User: The target is a STAS/SEC14 domain-containing protein from Bacteroidota.

Target sequence: MVKAFYKDEYATIELDESIPCIKLTLNGVPRYSEHYNFVQMKRLELMRQEIRNYPKLHMLTDSRTAGPVLDEDVAYFRGHVMPEMEKAGVRYLAIVMPSSKFTQLTIREMIDEATIMKVQFFDSIRDARHWLRKMTLL

Starting antibody Fv: VH: EVQLVQSGAEVKKPGASVKVSCKASGYTFTDYGMHWVRQAPGQGLEWIGGIFIEFDFAFYRRKFQGRVTMTADTSTSTVYMELSSLRSEDTAVYYCARSESLSDYFDYWGQGTLVTVSS VL: DVQVTQSPSSLSASVGDRVTITCRSSESVTQYYGKDQVSWYLHKPGKAPQLLIYEASTRASGVPDRFSGSGSGTDFTLTISSLQPEDFATYYCQQLNYPRYTFGQGTKVEIK

The predicted pose of the binder on its target:
């Protein structure tokens, strides 16, 4: 029920068919300039292709082992990536938060509340997955 | 019938800029990425950078960061690469190449554009 | 940046010979859809490069069976089982370590 589409030392992108959602897992910090948003572009490509196969397809970001997001990446994500997610058909985004309060702040700053997407933050992957399954059943 | 047609040869002085175009046809322009690769005389292929056209997101090899800009015009199905602060070492044939979105290989290439930088 | 090295840099061969070219990276290659993102290209002077192999071992459409690719991790190989006159060219591997799309330095295959 889980199908891996992308993997490098920083990021993994998987399709979890049981929810369904496109799950991004982040570990540490990006290795290169633009690496963070490059990974987001890959997730958007996957969303564009897989939405045809699933009437409701969500996104989950597992940031439990992620480092902080740079200011320029925050601004780009909020101003460009979030609108593209909405355009691709994302309505629900679950974010599993790291323990670092500083990293949590950078993640919260990425959220563009002008979109119609509902974004919710969680302390555990289990609660995030449960919430997304409820959104599928609506 | 995928075609990538590049602009013609350019001769530039050191310190100038060059902008090379790559016009795509025969496919849905925004469904694929575009990359730029060069070959200097006597040298191998060198990847410069790429662009996710649908998302207007460009990314570059570190040594070109700050000197190169890649853009796309979806109304004309054309990608541009601009390289500034030219040096003699930038003399090369510049290729555009289309990338498959889910397996990043370069399946179609432009004919190449010779850029000569001489004093 | 990632360093990708081909071996040999050049070789001389006759029609009918078996040719093997290796490609090594300083870092493990990116996997995408469970496939190693390694490609091989053929390049002749005055022409654009031509894709031969992608995903380490998949032949591109129209590429003859004499071309094959193999390998894993950081080490990959292109084999030409029986060299033909049209195969005298420079061969490049490309290994991906996102967001880098790095080419090897090339291997020139010349007529003996």
């Amino acid at each position: 029920m889980v199908k891996a589409f992308y993997k490098d030392e920083y990021a993994t992108i998987e399709l979890d068919e049981s929810i369904p959602c496109i799950k991004l897992t982040l570990n540490g910090v990006p290795r290169y300039s633009e690496h963070y948003n490059f990974v987001q572009m890959k997730r958007l490509e996957l969303m564009r292709q897989e939405i045809r196969n699933y009437p409701k397809l969500h996104m989950l970001t597992d940031s439990r082992t992620a480092g902080p997001v740079l200011d320029e990446d925050v601004a780009y994500f909020r101003g460009h990536v979030m609108p593209e997610m909405e355009k691709a058909g994302v309505r629900y985004l679950a974010i599993v938060m790291p323990s670092s309060k500083f990293t949590q702040l950078t993640i919260r700053e990425m959220i563009d509340e002008a979109t119609i997407m509902k974004v919710q933050f969680f302390d555990s992957i289990r609660d995030a997955r449960h919430w997304l399954r409820k959104m599928t059943l609506l | 019938e995928v075609q990538l047609v590049q602009s013609g040869a350019e001769v530039k002085k050191p310190g100038a800029s060059v902008k090379v175009s790559c016009k795509a046809s025969g496919y849905t322009f925004t469904d694929y990425g575009m990359h730029w690769v060069r070959q200097a005389p006597g040298q191998g292929l060198e990847w410069i950078g790429g662009i996710f056209i649908e998302f207007d997101f460009a990314f570059y090899r570190r040594k070109f960061q700050g000197r190169v800009t890649m853009t796309a015009d979806t109304s004309t199905s054309t990608v541009y690469m601009e390289l500034s602060s030219l040096r003699s070492e930038d003399t090369a044939v510049y290729y555009c190449a289309r990338s498959e979105s889910l397996s990043d290989y370069f399946d179609y290439w432009g004919q190449g554009t010779l850029v000569t930088v001489s004093s | 940046d990632v360093q990708v090295t081909q071996s040999p840099s050049s070789l001389s061969a006759s029609v009918g010979d078996r040719v093997t070219i290796t490609c090594r990276s300083s870092e493990s290659v990116t996997q995408y859809y469970g496939k190693d993102q390694v490609s091989w290209y053929l390049h002749k002077p005055g022409k654009a490069p031509q894709l031969l192999i992608y995903e380490a071992s998949t032949r591109a459409s129209g590429v003859p069976d004499r071309f094959s690719g193999s390998g894993s991790g950081t080490d990959f190989t292109l084999t030409i089982s029986s060299l033909q006159p049209e195969d005298f060219a420079t061969y490049y591997c490309q290994q991906l370590n996102y967001p880098r799309y790095t080419f090897g330095q090339g291997t020139k295959v010349e007529i003996k």

All structures and binding effects discussed here are computed predictions, not measurements.

Numbering each chain sequentially, with H: for heavy, L: for light and no prefix for the target, how does a candidate fare with F to V at position H:52, F to M at H:57 and Y to F at L:33?

Expert: The predicted effect is negative. H:V52 keeps M41 and E45 but no longer reaches F38 or K42, while H:M57 trades N37 and F38 for L44. L:F33 preserves the backbone hydrogen bond to F5. Removing two rings from around F38 may be the cost, and the starting design remains the current lead.

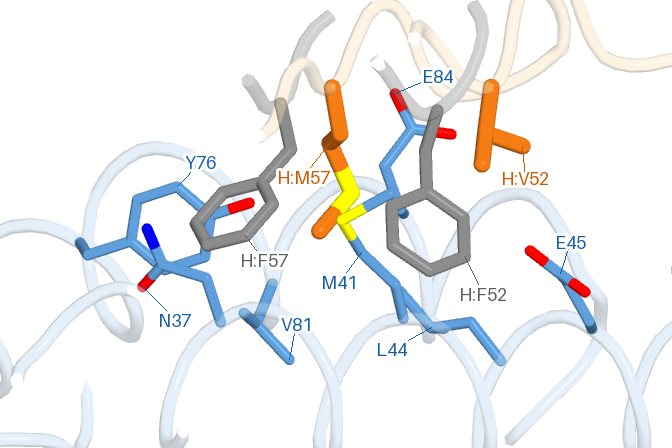
F to V at H:52 and F to M at H:57 near M41, E45 and Y76, with old side chains gray, new ones orange and target residues blue. Throughout, dashed lines are the polar contacts of just the one model drawn; the text counts only contacts that most of the models share.

User: What about D to Y at position H:31 with N to Q at L:97?

Expert: This pair is computed to be unfavorable. H:Y31 only grazes R48, and L:Q97 loses the asparagine's faint contact with Y32. Neither adds much, while the salt bridge from L:E27 to R31 disappears.

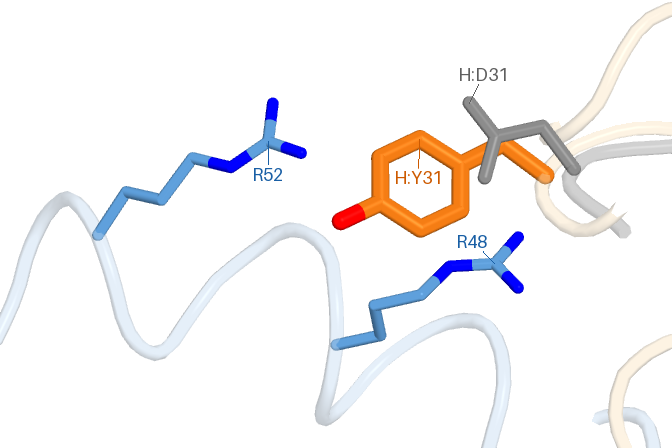
D to Y at H:31, with target R48 and R52.

User: And F to N at position H:52 with Q to L at L:31?

Expert: These mutations are predicted to impair binding greatly. H:N52 hydrogen-bonds to E45 but gives up the ring's packing against F38 and K42. L:L31 retains the bond to K7, which uses only backbone atoms, so the missing ring is the likelier cause.

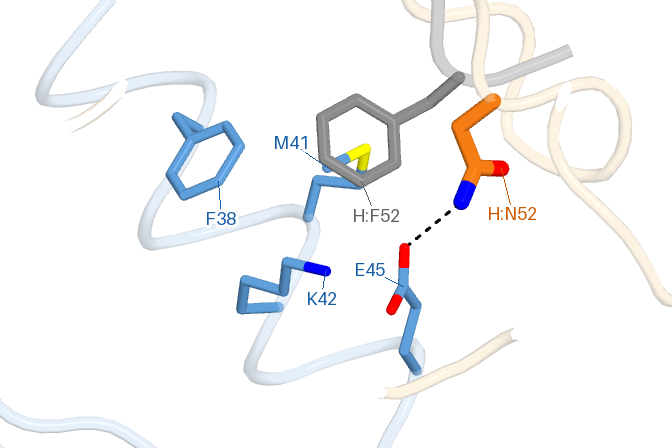
F to N at H:52, among F38, M41, K42 and E45.

User: What happens with Y to F at position L:33, Y to G at L:98 and P to S at L:99?

Expert: The predicted effect is positive, and this becomes the current lead. L:F33 lets go of L46 but adds a backbone hydrogen bond to A4, and L:Y32 gains a hydrogen bond to K42. L:G98 only brushes the target where tyrosine lay against Y6, F38 and K42, while L:S99 keeps just F38. The new bonds may outweigh the lost packing, though no single mutation can be credited.

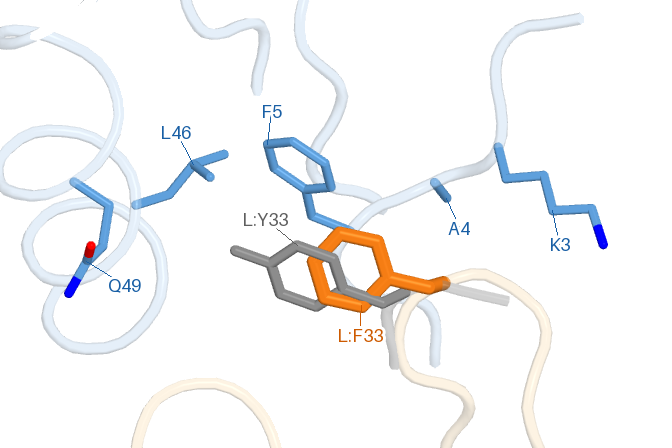
Y to F at L:33, beside A4, F5 and L46.

User: How about E to D at position H:54 and R to H at L:100?

Expert: Together they are predicted to improve binding, so both carry forward. The shorter H:D54 keeps the salt bridge to R48 without resting against it, and L:H100 meets Y32 as arginine did. The backbone bond to A4 is lost. These contacts leave the gain unexplained.

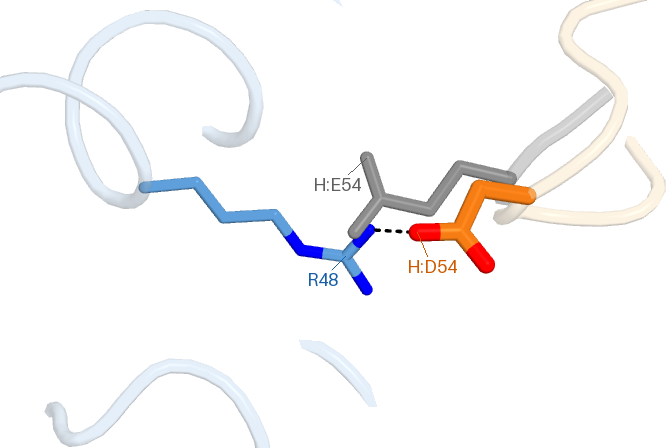
E to D at H:54, next to R48.

User: What do F to N at position H:59 and D to Y at H:104 do?

Expert: They are computed to be strongly unfavorable. In the current lead, H:F59 lies against E34 and F38, and H:D104 pairs with K42. The candidate cannot be placed reliably on the target, so what replaces those contacts is unknown.

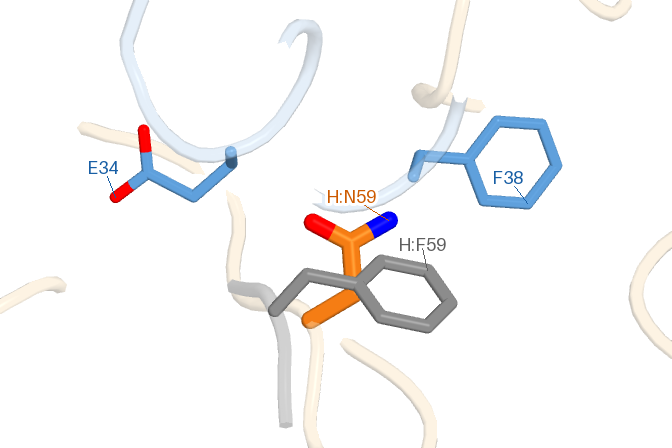
F to N at H:59, with E34 and F38.

User: Suppose the mutations are S to T at position H:101 and S to R at L:99?

Expert: The predicted effect is strongly negative. L:R99 gains a salt bridge to E34 and a hydrogen bond to the S33 backbone, but H:T101 loses serine's hydrogen bond to E45. H:F52, H:F55 and H:F59 also lose contact with E45, E84 and E34, respectively. The new polar contacts may come at the expense of the heavy chain's fit.

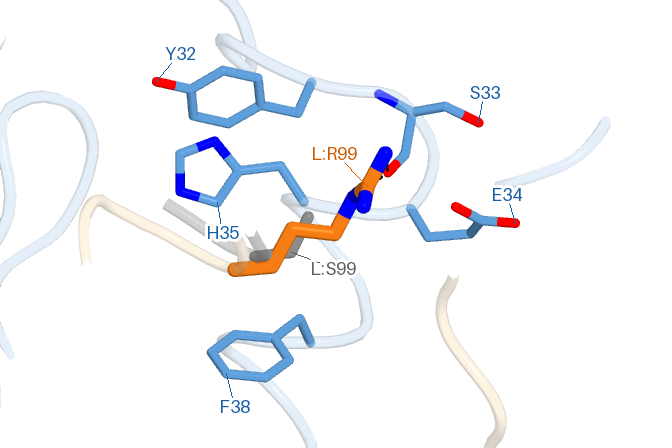
S to R at L:99, near Y32, S33, E34 and F38.

User: What of F to Y at position H:57 with D to A at H:104?

Expert: This candidate is computed to be favorable and becomes the current lead. H:Y57 keeps N37, M41 and Y76 but leaves F38, which L:L96 now touches. H:A104 gives up the salt bridge to K42. That bridge therefore seems dispensable, perhaps because pairing charges barely repays the cost of stripping away their water.

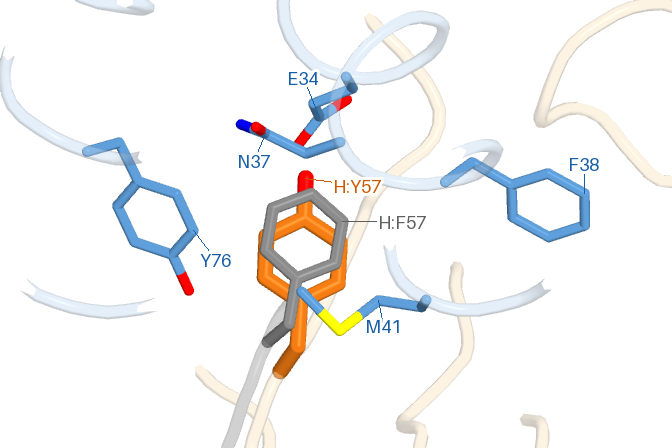
F to Y at H:57, among N37, F38, M41 and Y76.

User: And F to W at position H:55 with H to L at L:100?

Expert: That combination is predicted to impair binding severely. H:W55 still covers M41, L44, E45 and R48 and adds E84, but its backbone hydrogen bond to target H80 goes, as does the bond from L:Y32 to K42. L:L100 stays against Y32. The larger ring may shift the interface, though the contacts do not clearly account for so large a drop.

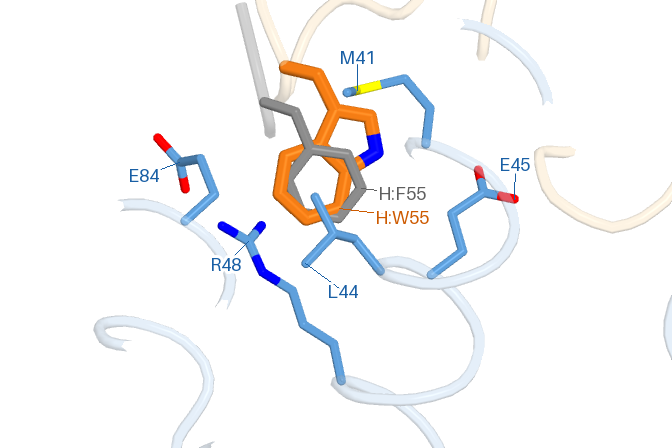
F to W at H:55, with M41, L44, R48 and E84.

User: How do F to D at position H:55 and G to N at L:98 fare?

Expert: They are computed to be highly unfavorable. H:D55 bonds with target R48 and H80, but abandons L44 and E45 and brings its negative charge close to E84. L:N98 settles against R31 and H35 of the target. Lost hydrophobic cover and charge repulsion plausibly outweigh the additions.

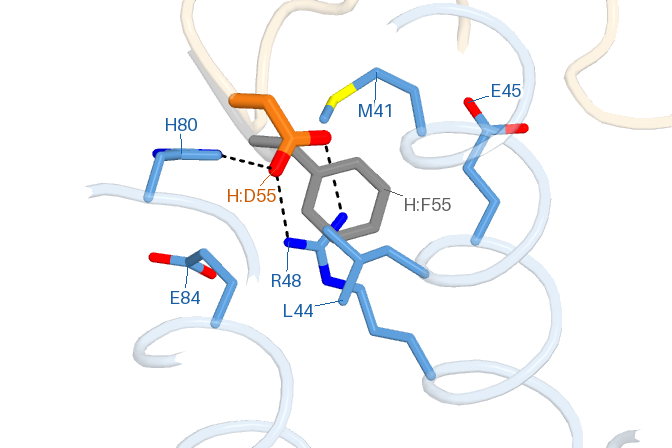
F to D at H:55, near target L44, R48, H80 and E84.

User: What about G to N at position H:33 and D to E at H:54?

Expert: The predicted effect is positive, making this the current lead. H:N33 hydrogen-bonds to E45, where glycine had no lasting contact. H:E54, the starting residue restored, again lies along R48 while keeping the salt bridge. H:L102 also gains packing with E45 and L46 and a backbone bond to E45. Fuller engagement of E45 may compensate for backbone bonds lost at K42 and A4.

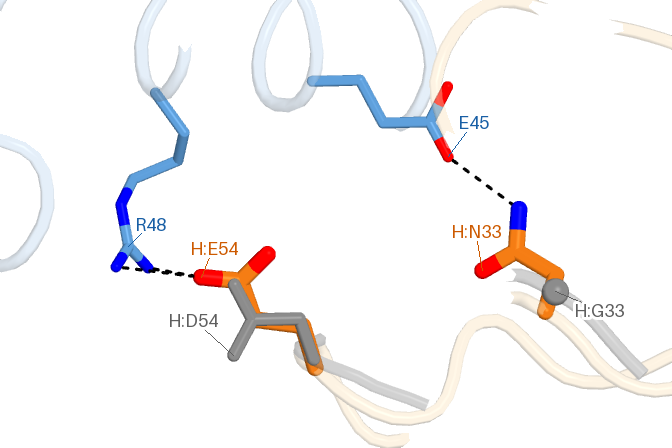
G to N at H:33 and D to E at H:54, with E45 and R48.

User: What follows from Y to F at both position H:57 and position L:101?

Expert: The predicted effect is roughly neutral, and the current lead stays. H:F57 still meets N37, M41 and Y76, and L:F101 still meets F38. The rings appear to do the work, with little help from the hydroxyls.

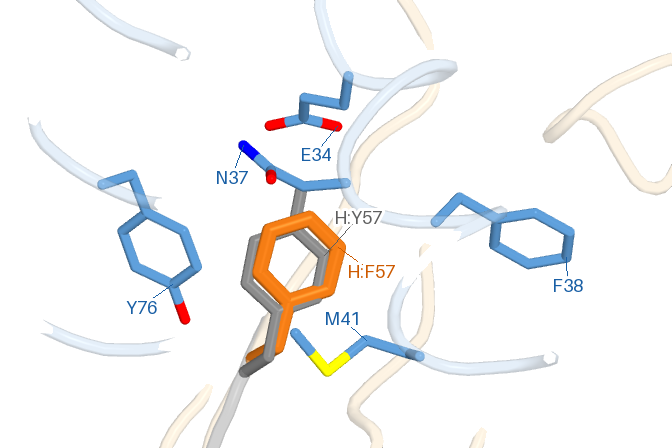
Y to F at H:57, beside N37, M41 and Y76.

User: And N to K at position H:33 with N to F at L:97?

Expert: This pair is predicted to impair binding greatly. H:K33 replaces the hydrogen bond to E45 with a salt bridge but sits near the positive K42. H:L102 loses L46, Q49 and its backbone bond to E45, while L:F97 merely skims R31. With opposite target charges so close together, a neutral amide probably fits better than a long cation.

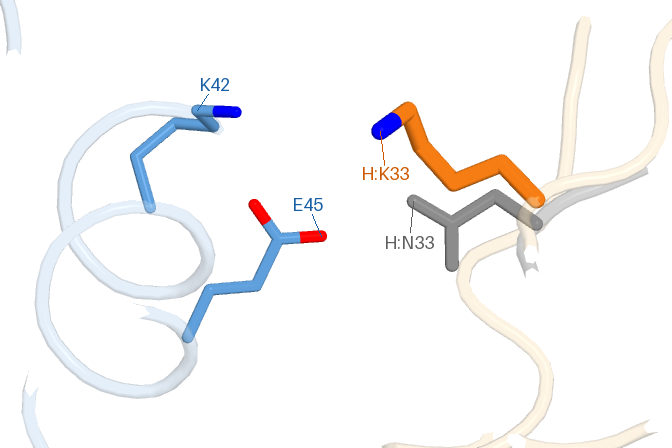
N to K at H:33, with K42 and E45.

User: How about F to H at position H:55, Y to L at H:57 and Y to I at L:101?

Expert: The predicted effect is strongly negative. H:H55 retains only M41, H:L57 loses Y76, and L:I101 no longer holds F38. The bond from H:N33 to E45 and the salt bridge from H:E54 to R48 also vanish. Shrinking three aromatic side chains together seems to loosen both the packing and its polar surroundings.

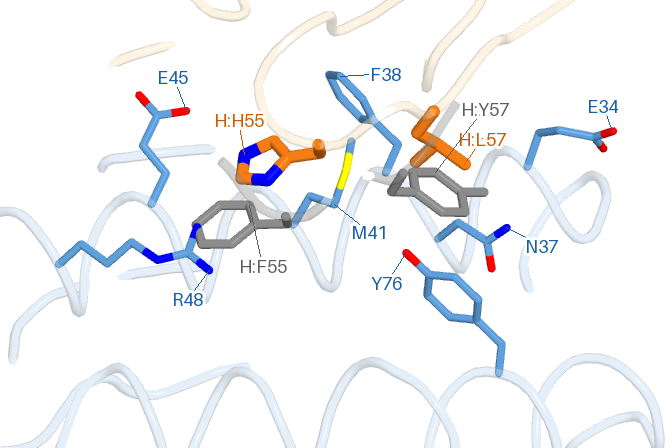
F to H at H:55 and Y to L at H:57, near M41, R48 and Y76.

User: What happens with Y to T at position H:57 and Y to L at L:32?

Expert: Binding is predicted to be essentially unchanged, so neither mutation is kept. H:T57 retains M41 and exchanges N37 and Y76 for a hydrogen bond to target H80. L:L32 keeps F5 and Y6 but loses K42. The new bond may offset the losses, and neither ring appears indispensable.

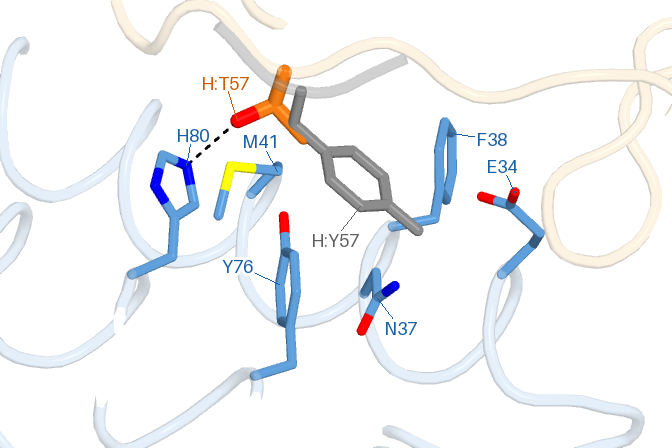
Y to T at H:57, with target N37, M41, Y76 and H80.

User: What about F to R at position H:52 and S to N at H:101?

Expert: They are computed to be very unfavorable. In the current lead, H:F52 nestles among F38, M41, K42 and E45, and H:S101 touches E45. No dependable bound arrangement emerges for the candidate, so any penalty from placing arginine near K42 is conjecture.

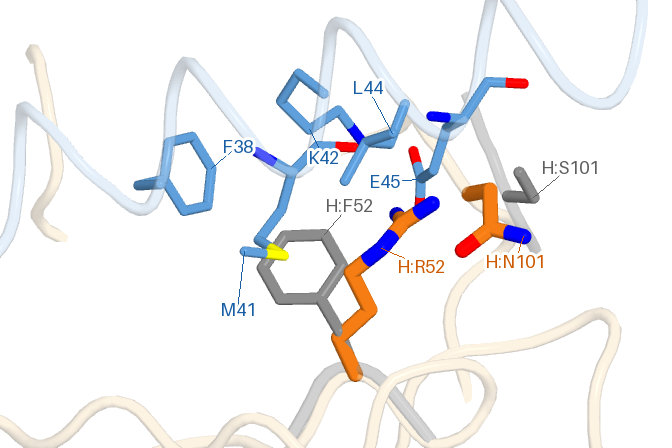
F to R at H:52 and S to N at H:101, overlaid on the current lead's pose near F38, M41, K42 and E45.

User: And G to Y at position L:98 with S to R at L:99?

Expert: These are predicted to impair binding sharply. L:Y98 rests against target Y32, H35 and F38, and L:R99 forms a salt bridge to E34. Elsewhere, L:T30 loses D8, L:Y32 loses F5, and H:L102 loses its backbone bond to E45. Bulk in this loop may pull neighboring loops out of place.

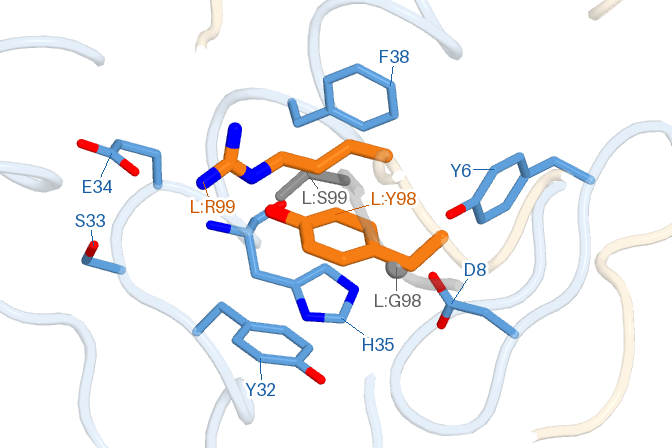
G to Y at L:98 and S to R at L:99, near target Y32, E34, H35 and F38.

User: Which design comes out best overall?

Expert: It is the current lead, which has a confidently modelled interface and is predicted to bind far better than the start. It carries H:N33, H:Y57, H:A104, L:F33, L:G98, L:S99 and L:H100.

Its sequence: VH: EVQLVQSGAEVKKPGASVKVSCKASGYTFTDYNMHWVRQAPGQGLEWIGGIFIEFDYAFYRRKFQGRVTMTADTSTSTVYMELSSLRSEDTAVYYCARSESLSAYFDYWGQGTLVTVSS VL: DVQVTQSPSSLSASVGDRVTITCRSSESVTQYFGKDQVSWYLHKPGKAPQLLIYEASTRASGVPDRFSGSGSGTDFTLTISSLQPEDFATYYCQQLNGSHYTFGQGTKVEIK

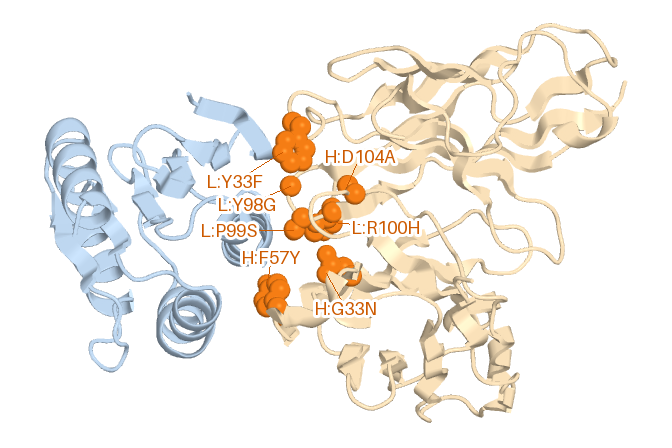
The whole final complex, with the target pale blue, the binder pale orange and side chains that differ from the start as orange spheres.

User: What does this target want from a binder?

Expert: The predictions favor hydrophobic cover over the helix bearing F38, M41 and L44, using phenylalanines at H:52, H:55 and H:59 and an aromatic ring at L:101. H:57 looks more tolerant, accepting tyrosine, phenylalanine or threonine. Around that patch, they favor a neutral hydrogen-bonding residue at H:33 for E45, leucine at H:102 against E45 and L46, and acids at H:54 for R48 and L:27 for R31. The backbones of L:31 and L:33 pair with K7 and F5, while L:32 supplies tyrosine or leucine against F5 and Y6.

Because mutations come in groups, these preferences are inferences. On balance, the predictions favor keeping L:98 and L:99 small, and avoiding replacement of H:F52 or H:F55, positive charge beside K42 and negative charge beside E84. An added salt bridge appears to be a poor trade when it disturbs the packing already in place.